Q: The target is LptC, a periplasmic protein of the lipopolysaccharide export transporter, from Bdellovibrionota.

Its sequence, possibly a single domain: MIYYIFKNQIFSIFLSMAHLTAITFPERITDYVGGTEGDFKIYELNKRRSLVFEPKRKEIDCNFILFEKDAKYYFNIKYSDELASQDIEIKYAEACNLYSLITDKKEYQLFECPKSILFVNKTKSKVRVNGQDFLDRAFLSKGPPIFLNEKLIYHKGITYD

The starting 63-residue minibinder: MKVLILKNGNKYRAWIFDEEKDKFVKVKVLSVDDSDDDVVTAVVIFKGKEVTVTAKIPGSQNN

Here is the predicted structure of the unmutated complex.
């Protein structure tokens, strides 16, 4: 499973007692901090480009900060047997400071710049976009298809009804 | 200063990243100058003060 993350947006990682969760990063990890003793155990692999999480309990809901040479990334570590993946590859994406409207629907809006998409939720309820829950808005990569509650809404410049 | 500007036709909305709150907050847009091919410049009210912010137009030739 490939996930795109943005510096200004927190990404949720889901763990399950049914398996380990391996996460591979684009760059070498210099340091990390998060959780408490008893949440999970972390194994470092692949010359510190991969972390493997072994959950110790189901009540996991904590912050996790990953450090690279010139960057920090913010995560929430949560428990979910439904949303957890065994193998995650992280890729980095970039946000813009200016986005232009490309789609305006009853339930959401999409805005774009050359580098990324901005999704805006117009409802009062959390929505799931590409496996992540959002209440207000989300920065999203242009490369993969964008699914809102499992329904395709955008892919490679094409918006869907 | 981090800014997010959303353009819908001729109307602009703006948010500024509030480091104390660690999130973007919506700000009132007083004026916008979009005549430059490289940047959009807006005067907004942030924390009770007029602040001038600039957003680079992606793909401009000068950058």
């Amino acid at each position: 499973m490939i996930y795109y993350i943005f510096k200004n947006q927190i990404f949720s990682i889901f763990l399950s007692m049914a398996h380990l969760t391996a996460i591979t990063f684009p760059e070498r990890i210099t340091d990390y901090v998060g959780g408490t003793e008893g949440d999970f155990k972390i194994y470092e692999l692949n010359k510190r480009r991969s972390l493997v999480f072994e959950p110790k309990r189901k009540e996991i809901d904590c912050n996790f900060i990953l450090f690279e040479k010139d960057a920090k990334y913010y995560f929430n570590i949560k428990y979910s047997d439904e949303l957890a993946s065994q193998d995650i590859e992280i890729k980095y994406a970039e946000a813009c400071n200016l986005y232009s409207l490309i789609t305006d629907k009853k339930e959401y809006q999409l805005f774009e710049c050359p580098k990324s998409i901005l999704f805006v939720n117009k409802t009062k309820s959390k929505v799931r976009v590409n496996g992540q829950d959002f209440l207000d808005r989300a920065f999203l990569s242009k490369g993969p298809p964008i699914f809102l509650n499992e329904k395709l809404i955008y892919h490679k410049g094409i918006t869907y009804d | 200063m981090k800014v997010l500007i959303l353009k819908n036709g001729n109307k602009y909305r703006a948010w500024i990243f509030d480091e104390e709150k660690d999130k973007f907050v919506k700000v009132k847009v007083l004026s916008v100058d979009d005549s430059d091919d490289d940047v959009v410049t807006a005067v907004v009210i942030f924390k009770g003060k007029e602040v001038t912010v600039t957003a680079k137009i992606p793909g401009s030739q000068n950058n």

What is the site like?

A: The target's strands supply Leu98, Tyr99, Ser100, Leu101, Gln109, Phe111, Leu118 and Arg137, and a loop adds Glu94, Ala95, Cys96 and Asn97. All structures and binding effects here are computed estimates that experiments would have to confirm.

Q: The starting sequence is our working design, and the first candidate carries I5R, in the binder's first strand. Is that favourable?

A: Ile5 has no assignable contacts, because the starting design has no reliable placement on the target. The edit is predicted to be unfavourable. The arginine version cannot be placed reliably either, so contacts offer no explanation.

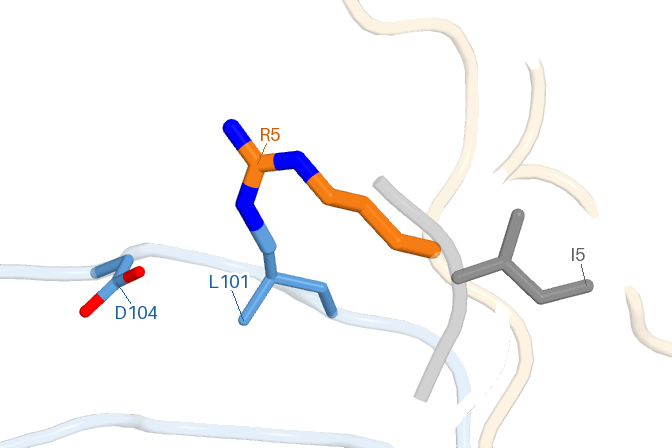
I5R near target Leu101 and Asp104, with the old binder overlaid on the new pose, the old side chain gray, the new one orange and target residues blue. Dashes in these pictures mark polar contacts in a single prediction; the discussion ignores those that don't recur across predictions.

Q: Is the I5H version, replacing the same isoleucine, a better binder than the working design?

A: No, it is predicted to be a poorer one. Its position on the target is also uncertain, leaving the cause open. Ile5 stays.

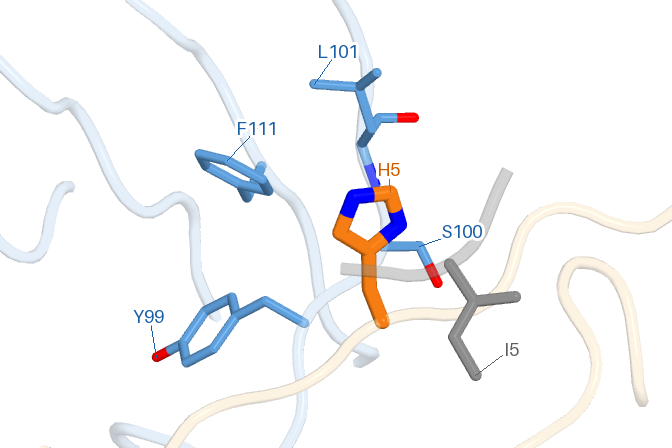
I5H near target Tyr99, Ser100, Leu101 and Phe111, with the old binder overlaid on the new pose.

Q: K56R in the sixth strand comes with P58D in the following loop. Neither old residue has dependable contacts. Does the pair hurt binding?

A: No, it is predicted to help greatly, and both edits enter the working design. The binder now has a well-defined placement, with Arg56 grazing target Leu98 and Asp58 grazing target Pro114. Such light contacts hardly explain the gain. Removing proline may free the backbone to fit the site, but neither edit can be credited alone.

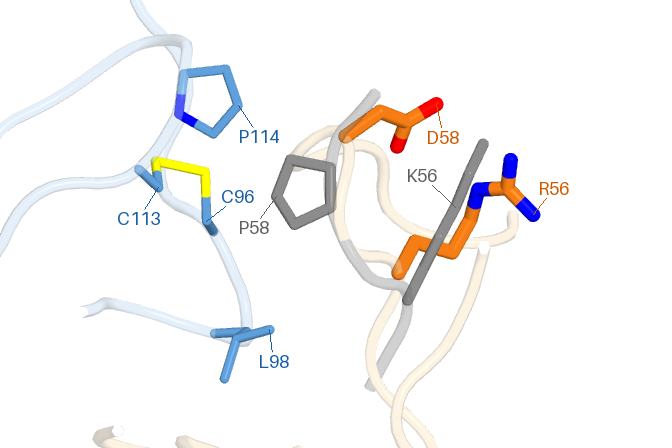
K56R and P58D with target Cys96, Leu98, Cys113 and Pro114.

Q: Binder Asp58 only brushes target Pro114. Does D58Y make the binder stick better?

A: No, predicted binding becomes far worse, and the placement is uncertain again. This loop may suit a small polar side chain better than a bulky ring or a rigid proline. Asp58 stays.

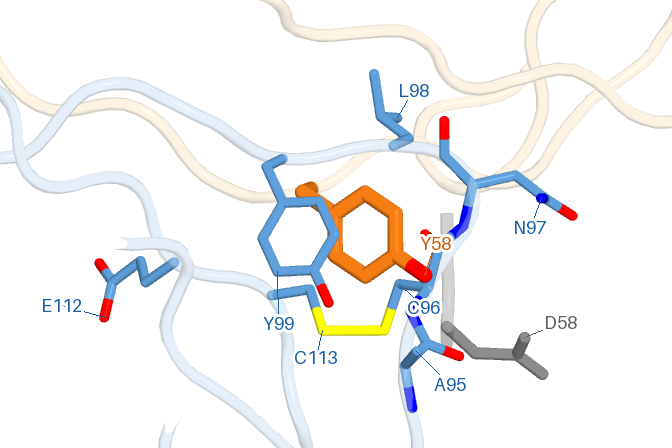
D58Y overlaid on the earlier pose, near target Cys96, Asn97, Leu98 and Glu112.

Q: What does binder Leu6 touch, and is L6V a favourable change?

A: From the first strand, it rests against target Tyr99, Phe111 and Leu118, a hydrophobic patch. The edit is computed to be unfavourable. Valine keeps only Phe111, probably because it is too short to span the patch. Binder Lys7 also loses contact with target Ser100, though binder Trp15 gains one with target Arg137. Leu6 stays.

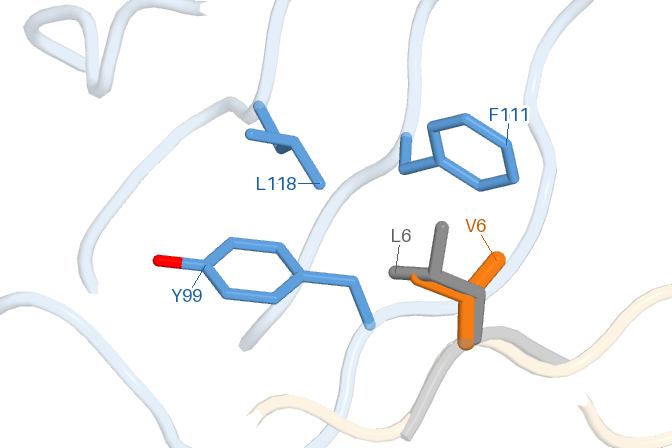
L6V with target Tyr99, Phe111 and Leu118.

Q: Further along that strand, Asn8 lies against target Leu101. Is the N8M candidate a better binder than the working design?

A: Yes, it is predicted to be the better binder, and Met8 is carried forward. Methionine keeps Leu101 and also reaches target Phe111, while binder Trp15 meets target Arg137. A long, flexible, nonpolar side chain probably suits the leucine and phenylalanine better than a short polar amide does.

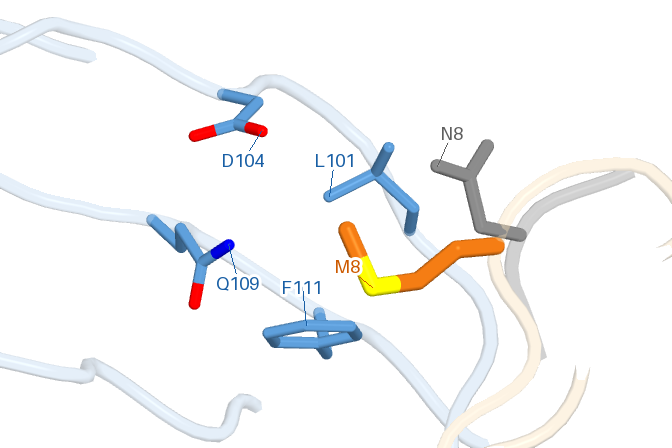
N8M with target Leu101, Asp104, Gln109 and Phe111.

Q: Ala55, in the binder's sixth strand, sits against target Asn97 and Leu98. Does A55Q hurt binding?

A: Yes, binding is expected to suffer badly, and no trustworthy arrangement of the complex emerges. A spot that fits alanine's methyl group may have no room for a longer, polar glutamine. Ala55 stays.

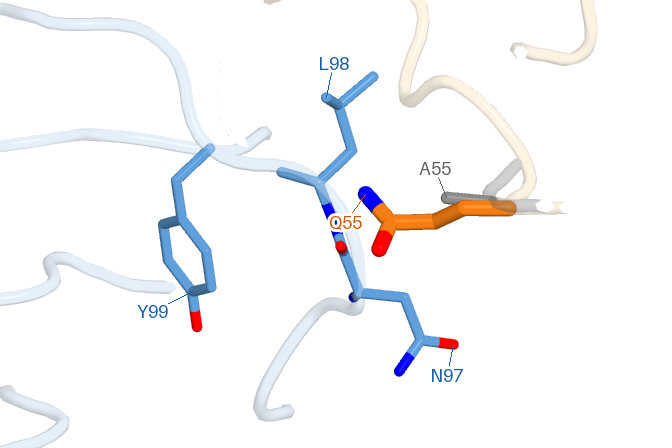
A55Q overlaid on the earlier pose, near target Asn97, Leu98 and Tyr99.

Q: Do L6Y and V40L together make the binder stick better?

A: Binder Leu6 covers target Tyr99, Phe111 and Leu118, while Val40, in the binder's fifth strand, touches target Leu98. The pair makes predicted binding much worse and is dropped. The candidate has no reliable placement. Both side chains grow, so crowding is plausible, but either edit could be responsible.

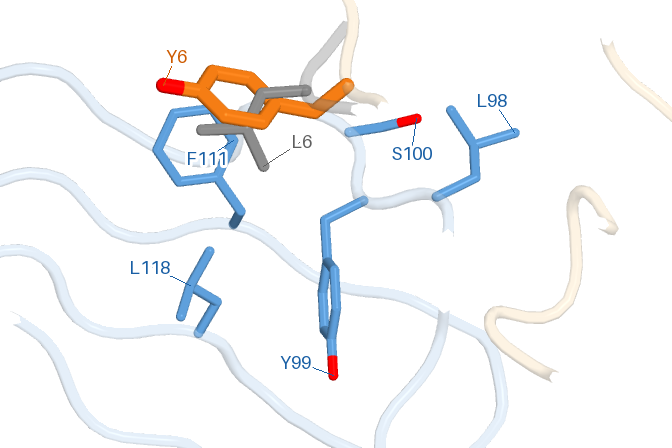
L6Y overlaid on the earlier pose, near target Tyr99, Phe111 and Leu118.

Q: What does Ile5 do in the current working design, and is I5E favourable?

A: Its backbone hydrogen-bonds to the backbones of target Asn97 and Tyr99, as paired strands do, and its side chain leans on target Leu98. The edit is predicted to be strongly unfavourable, with no clear binding position. Glutamate could in principle make the same backbone bonds, so the likelier problem is a charge beside nonpolar Leu98, or a weaker preference for forming a strand. That would also fit the arginine and histidine results. Ile5 stays.

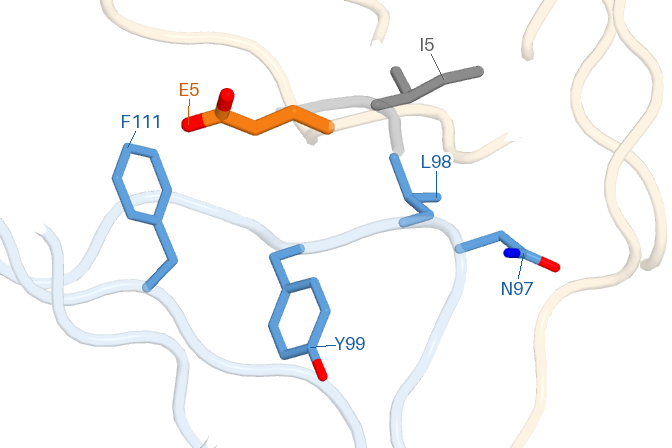
I5E overlaid on the earlier pose, near target Asn97, Leu98 and Tyr99.

Q: The target patch under binder Leu6 includes aromatic Tyr99 and Phe111. Is the L6W version a better binder?

A: No, it is predicted to be far poorer, and its placement is unresolved. Aromatic neighbours do not guarantee room for another ring, and tryptophan is probably too bulky here. Leu6 stays.

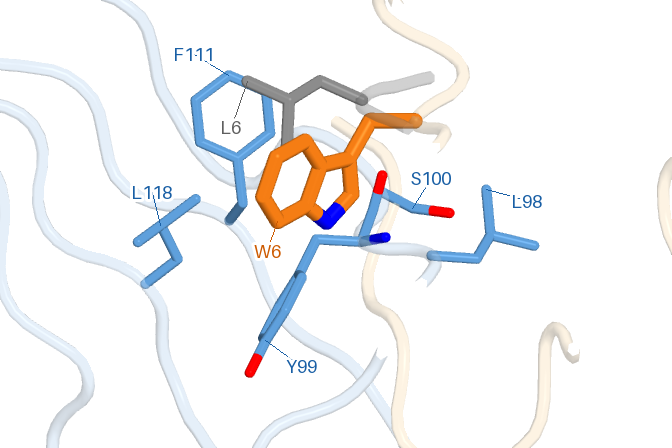
L6W overlaid on the earlier pose, near target Tyr99, Phe111 and Leu118.

Q: L6M with V40M replaces the leucine on that patch and the valine against target Leu98. Does this hurt binding?

A: Yes, modelled binding suffers greatly, and neither edit is kept. There is no dependable complex to inspect, and the two effects cannot be separated. Both positions remain nonpolar, which suggests that shape matters at one or both.

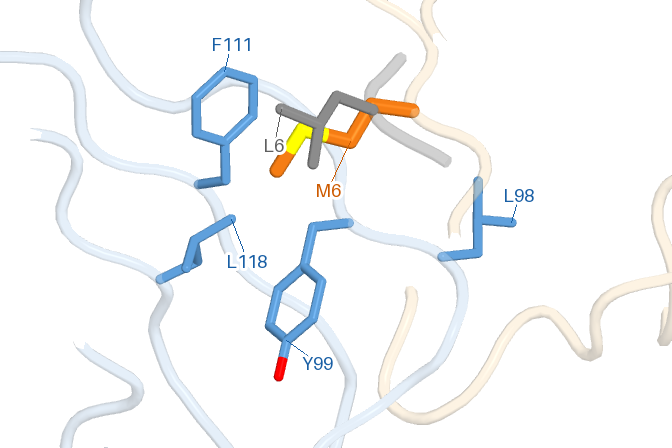
L6M overlaid on the earlier pose, near target Leu98, Tyr99, Phe111 and Leu118.

Q: Binder Arg56 makes only glancing contact with target Leu98. Does R56Y improve binding?

A: No, it is predicted to make binding worse. Tyrosine skims Leu98 just as lightly, so the local contacts do not explain the result. Binder Gln61 loses its hydrogen bond to the backbone of target Ala95, which may reflect a disturbance of the binder's tail. Arg56 stays.

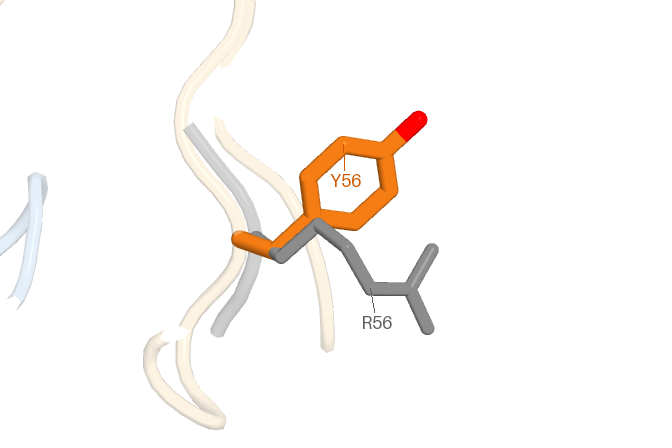
R56Y, with no target residue close enough to be drawn.

Q: Is A55S, at the alanine against target Asn97 and Leu98, a favourable change?

A: No, the prediction is unfavourable. Serine keeps Asn97 but loses Leu98. The backbone hydrogen bond from binder Val3 to Asn97 also goes, as do binder Trp15's contact with target Arg137 and binder Gln61's bond to target Ala95. Even a small hydroxyl may be awkward in this close, partly nonpolar spot. Ala55 stays.

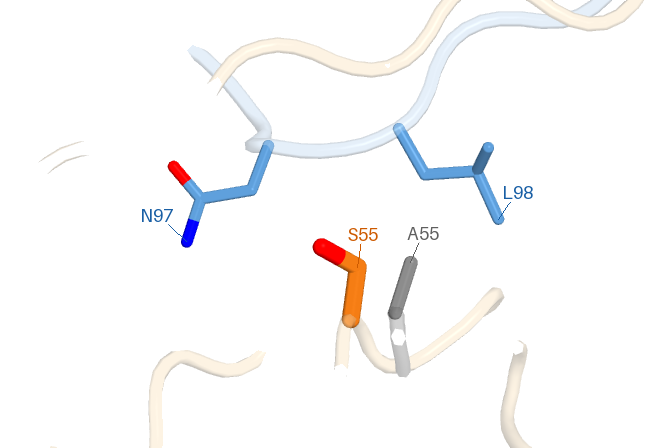
A55S with target Asn97 and Leu98.

Q: Ile57, in a binder loop, just brushes target Leu98 and Pro114. Is the I57K candidate a better binder than the working design?

A: Yes, it is expected to bind better, and Lys57 is carried forward. It settles against Leu98, and its backbone hydrogen-bonds to the backbones of target Asn97 and Leu98. Binder Arg56 gains a backbone hydrogen bond to Asn97 too. In exchange, the binder loses Val3's bond to Asn97, Ala55's contact with Leu98 and Gln61's bond to target Ala95. No salt bridge appears, so the benefit probably comes from a loop conformation that lets the backbones pair.

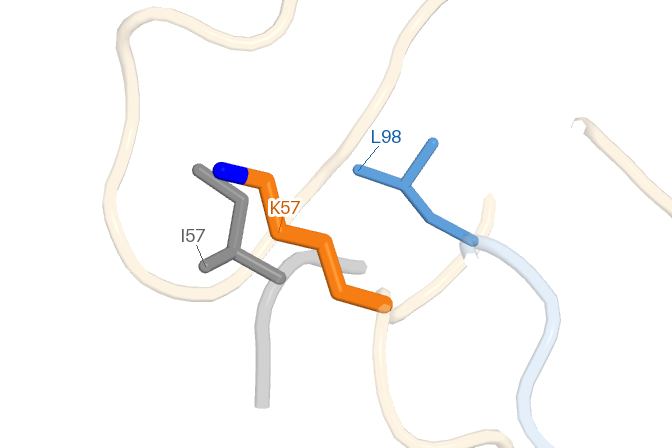
I57K with target Leu98.

Q: Binder Ala55 now rests only on target Asn97. Does A55S hurt binding in this setting?

A: Yes, predicted binding suffers severely this time, and the binder cannot be positioned with confidence. The neighbouring backbone bonds may leave even less tolerance for a larger, polar group. Ala55 stays.

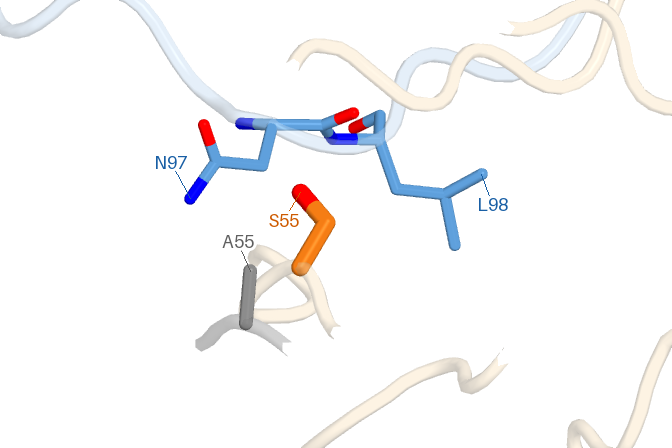
A55S overlaid on the earlier pose, near target Asn97 and Leu98.

Q: Does combining K7W with R56H make the binder stick better?

A: Lys7, in the binder's first strand, pairs through its backbone with target Tyr99 and Leu101, and binder Arg56 has its backbone bond to target Asn97. Together the edits make computed binding far worse, so neither is kept. Trp7 preserves the pairing and adds contact with target Ser100, but His56 loses its bond and only grazes target Leu98. The binder shifts, and its Lys57 loses both its backbone bonds and its contact with Leu98. Those losses probably drive the decline, though neither edit can be singled out.

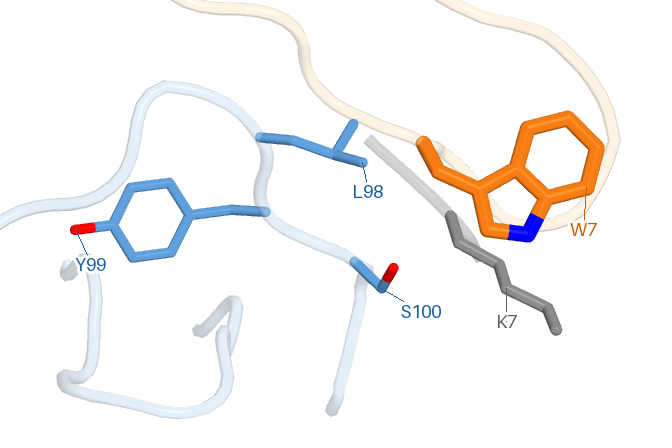
K7W with target Leu98, Tyr99 and Ser100.

Q: Ser60, in a binder loop, is in faint contact with target Glu94. Is S60Y favourable?

A: No, it is predicted to be highly unfavourable. Tyrosine brushes target Asn97 instead, and binder Asp58 gains contact with target Lys115. These changes do not account for so large a decline. Ser60 stays.

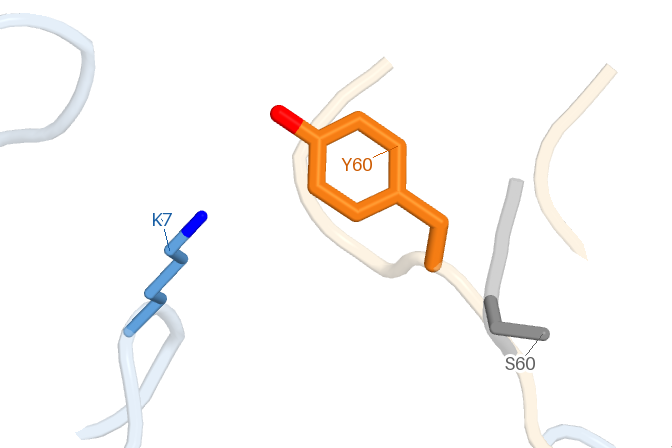
S60Y near the target's Lys7, with the old binder overlaid on the new pose.

Q: Binder Leu6 meets target Tyr99, Phe111 and Leu118, and binder Met8 meets target Leu101 and Phe111. Is a candidate with L6W and M8L the better binder?

A: No, it is predicted to be much poorer and is set aside. It has no convincing placement. L6W fares similarly alone, so the bulky tryptophan may be sufficient explanation. The effect of M8L itself remains unknown.

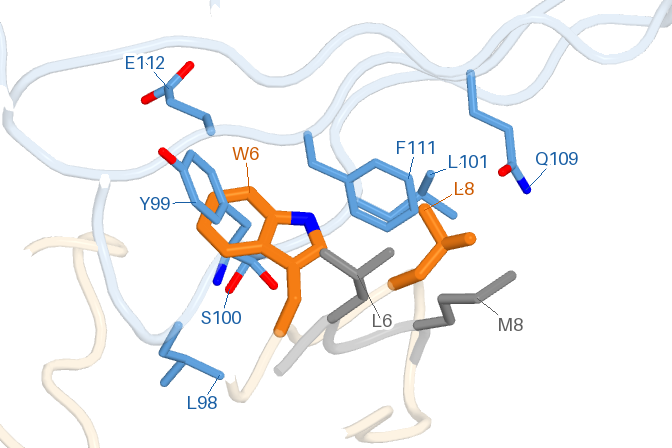
L6W and M8L overlaid on the earlier pose, near target Tyr99, Leu101, Gln109 and Phe111.

Q: Which design comes out best overall?

A: The one carrying N8M, K56R, I57K and P58D. It is predicted to bind far better than the start, with a confidently modelled interface.

Its sequence: MKVLILKMGNKYRAWIFDEEKDKFVKVKVLSVDDSDDDVVTAVVIFKGKEVTVTARKDGSQNN

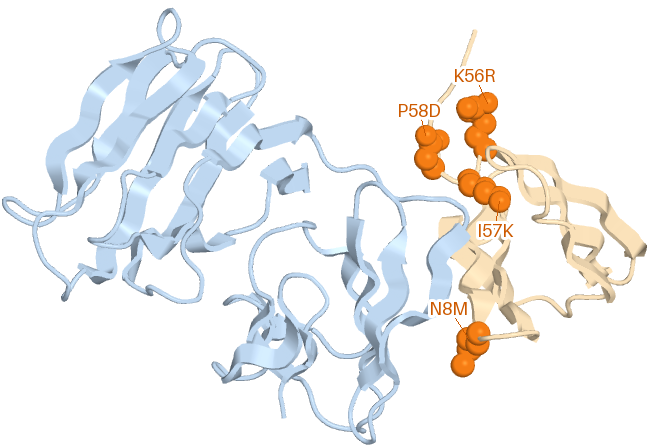
The whole final complex, with the target pale blue, the binder pale orange and side chains that differ from the start as orange spheres.

Q: What does this target want from a binder?

A: The predictions favour backbone pairing supported by closely fitted nonpolar side chains. In the binder's first strand, Ile5 and Lys7 pair with the target backbone at Asn97, Tyr99 and Leu101, while Val3 and Leu4 rest on Asn97 and Tyr99 respectively. The preferred side chains are isoleucine at position 5 against target Leu98, leucine at 6 across target Tyr99, Phe111 and Leu118, and methionine at 8 reaching target Leu101 and Phe111.

They also favour a second hold on target Asn97 and Leu98, made by a small Ala55, the backbone of Arg56, and Lys57 with both backbone bonds and packing. Aspartate is preferred to tyrosine at binder position 58. Binder Val40 adds contact with target Leu98, and binder Trp15 with target Arg137.

The predictions argue against charged or polar residues at binder position 5, valine or tryptophan at 6, serine or glutamine at 55, and tyrosine at 56, 58 or 60. They favour extra side-chain contact where it leaves the backbone pairing intact.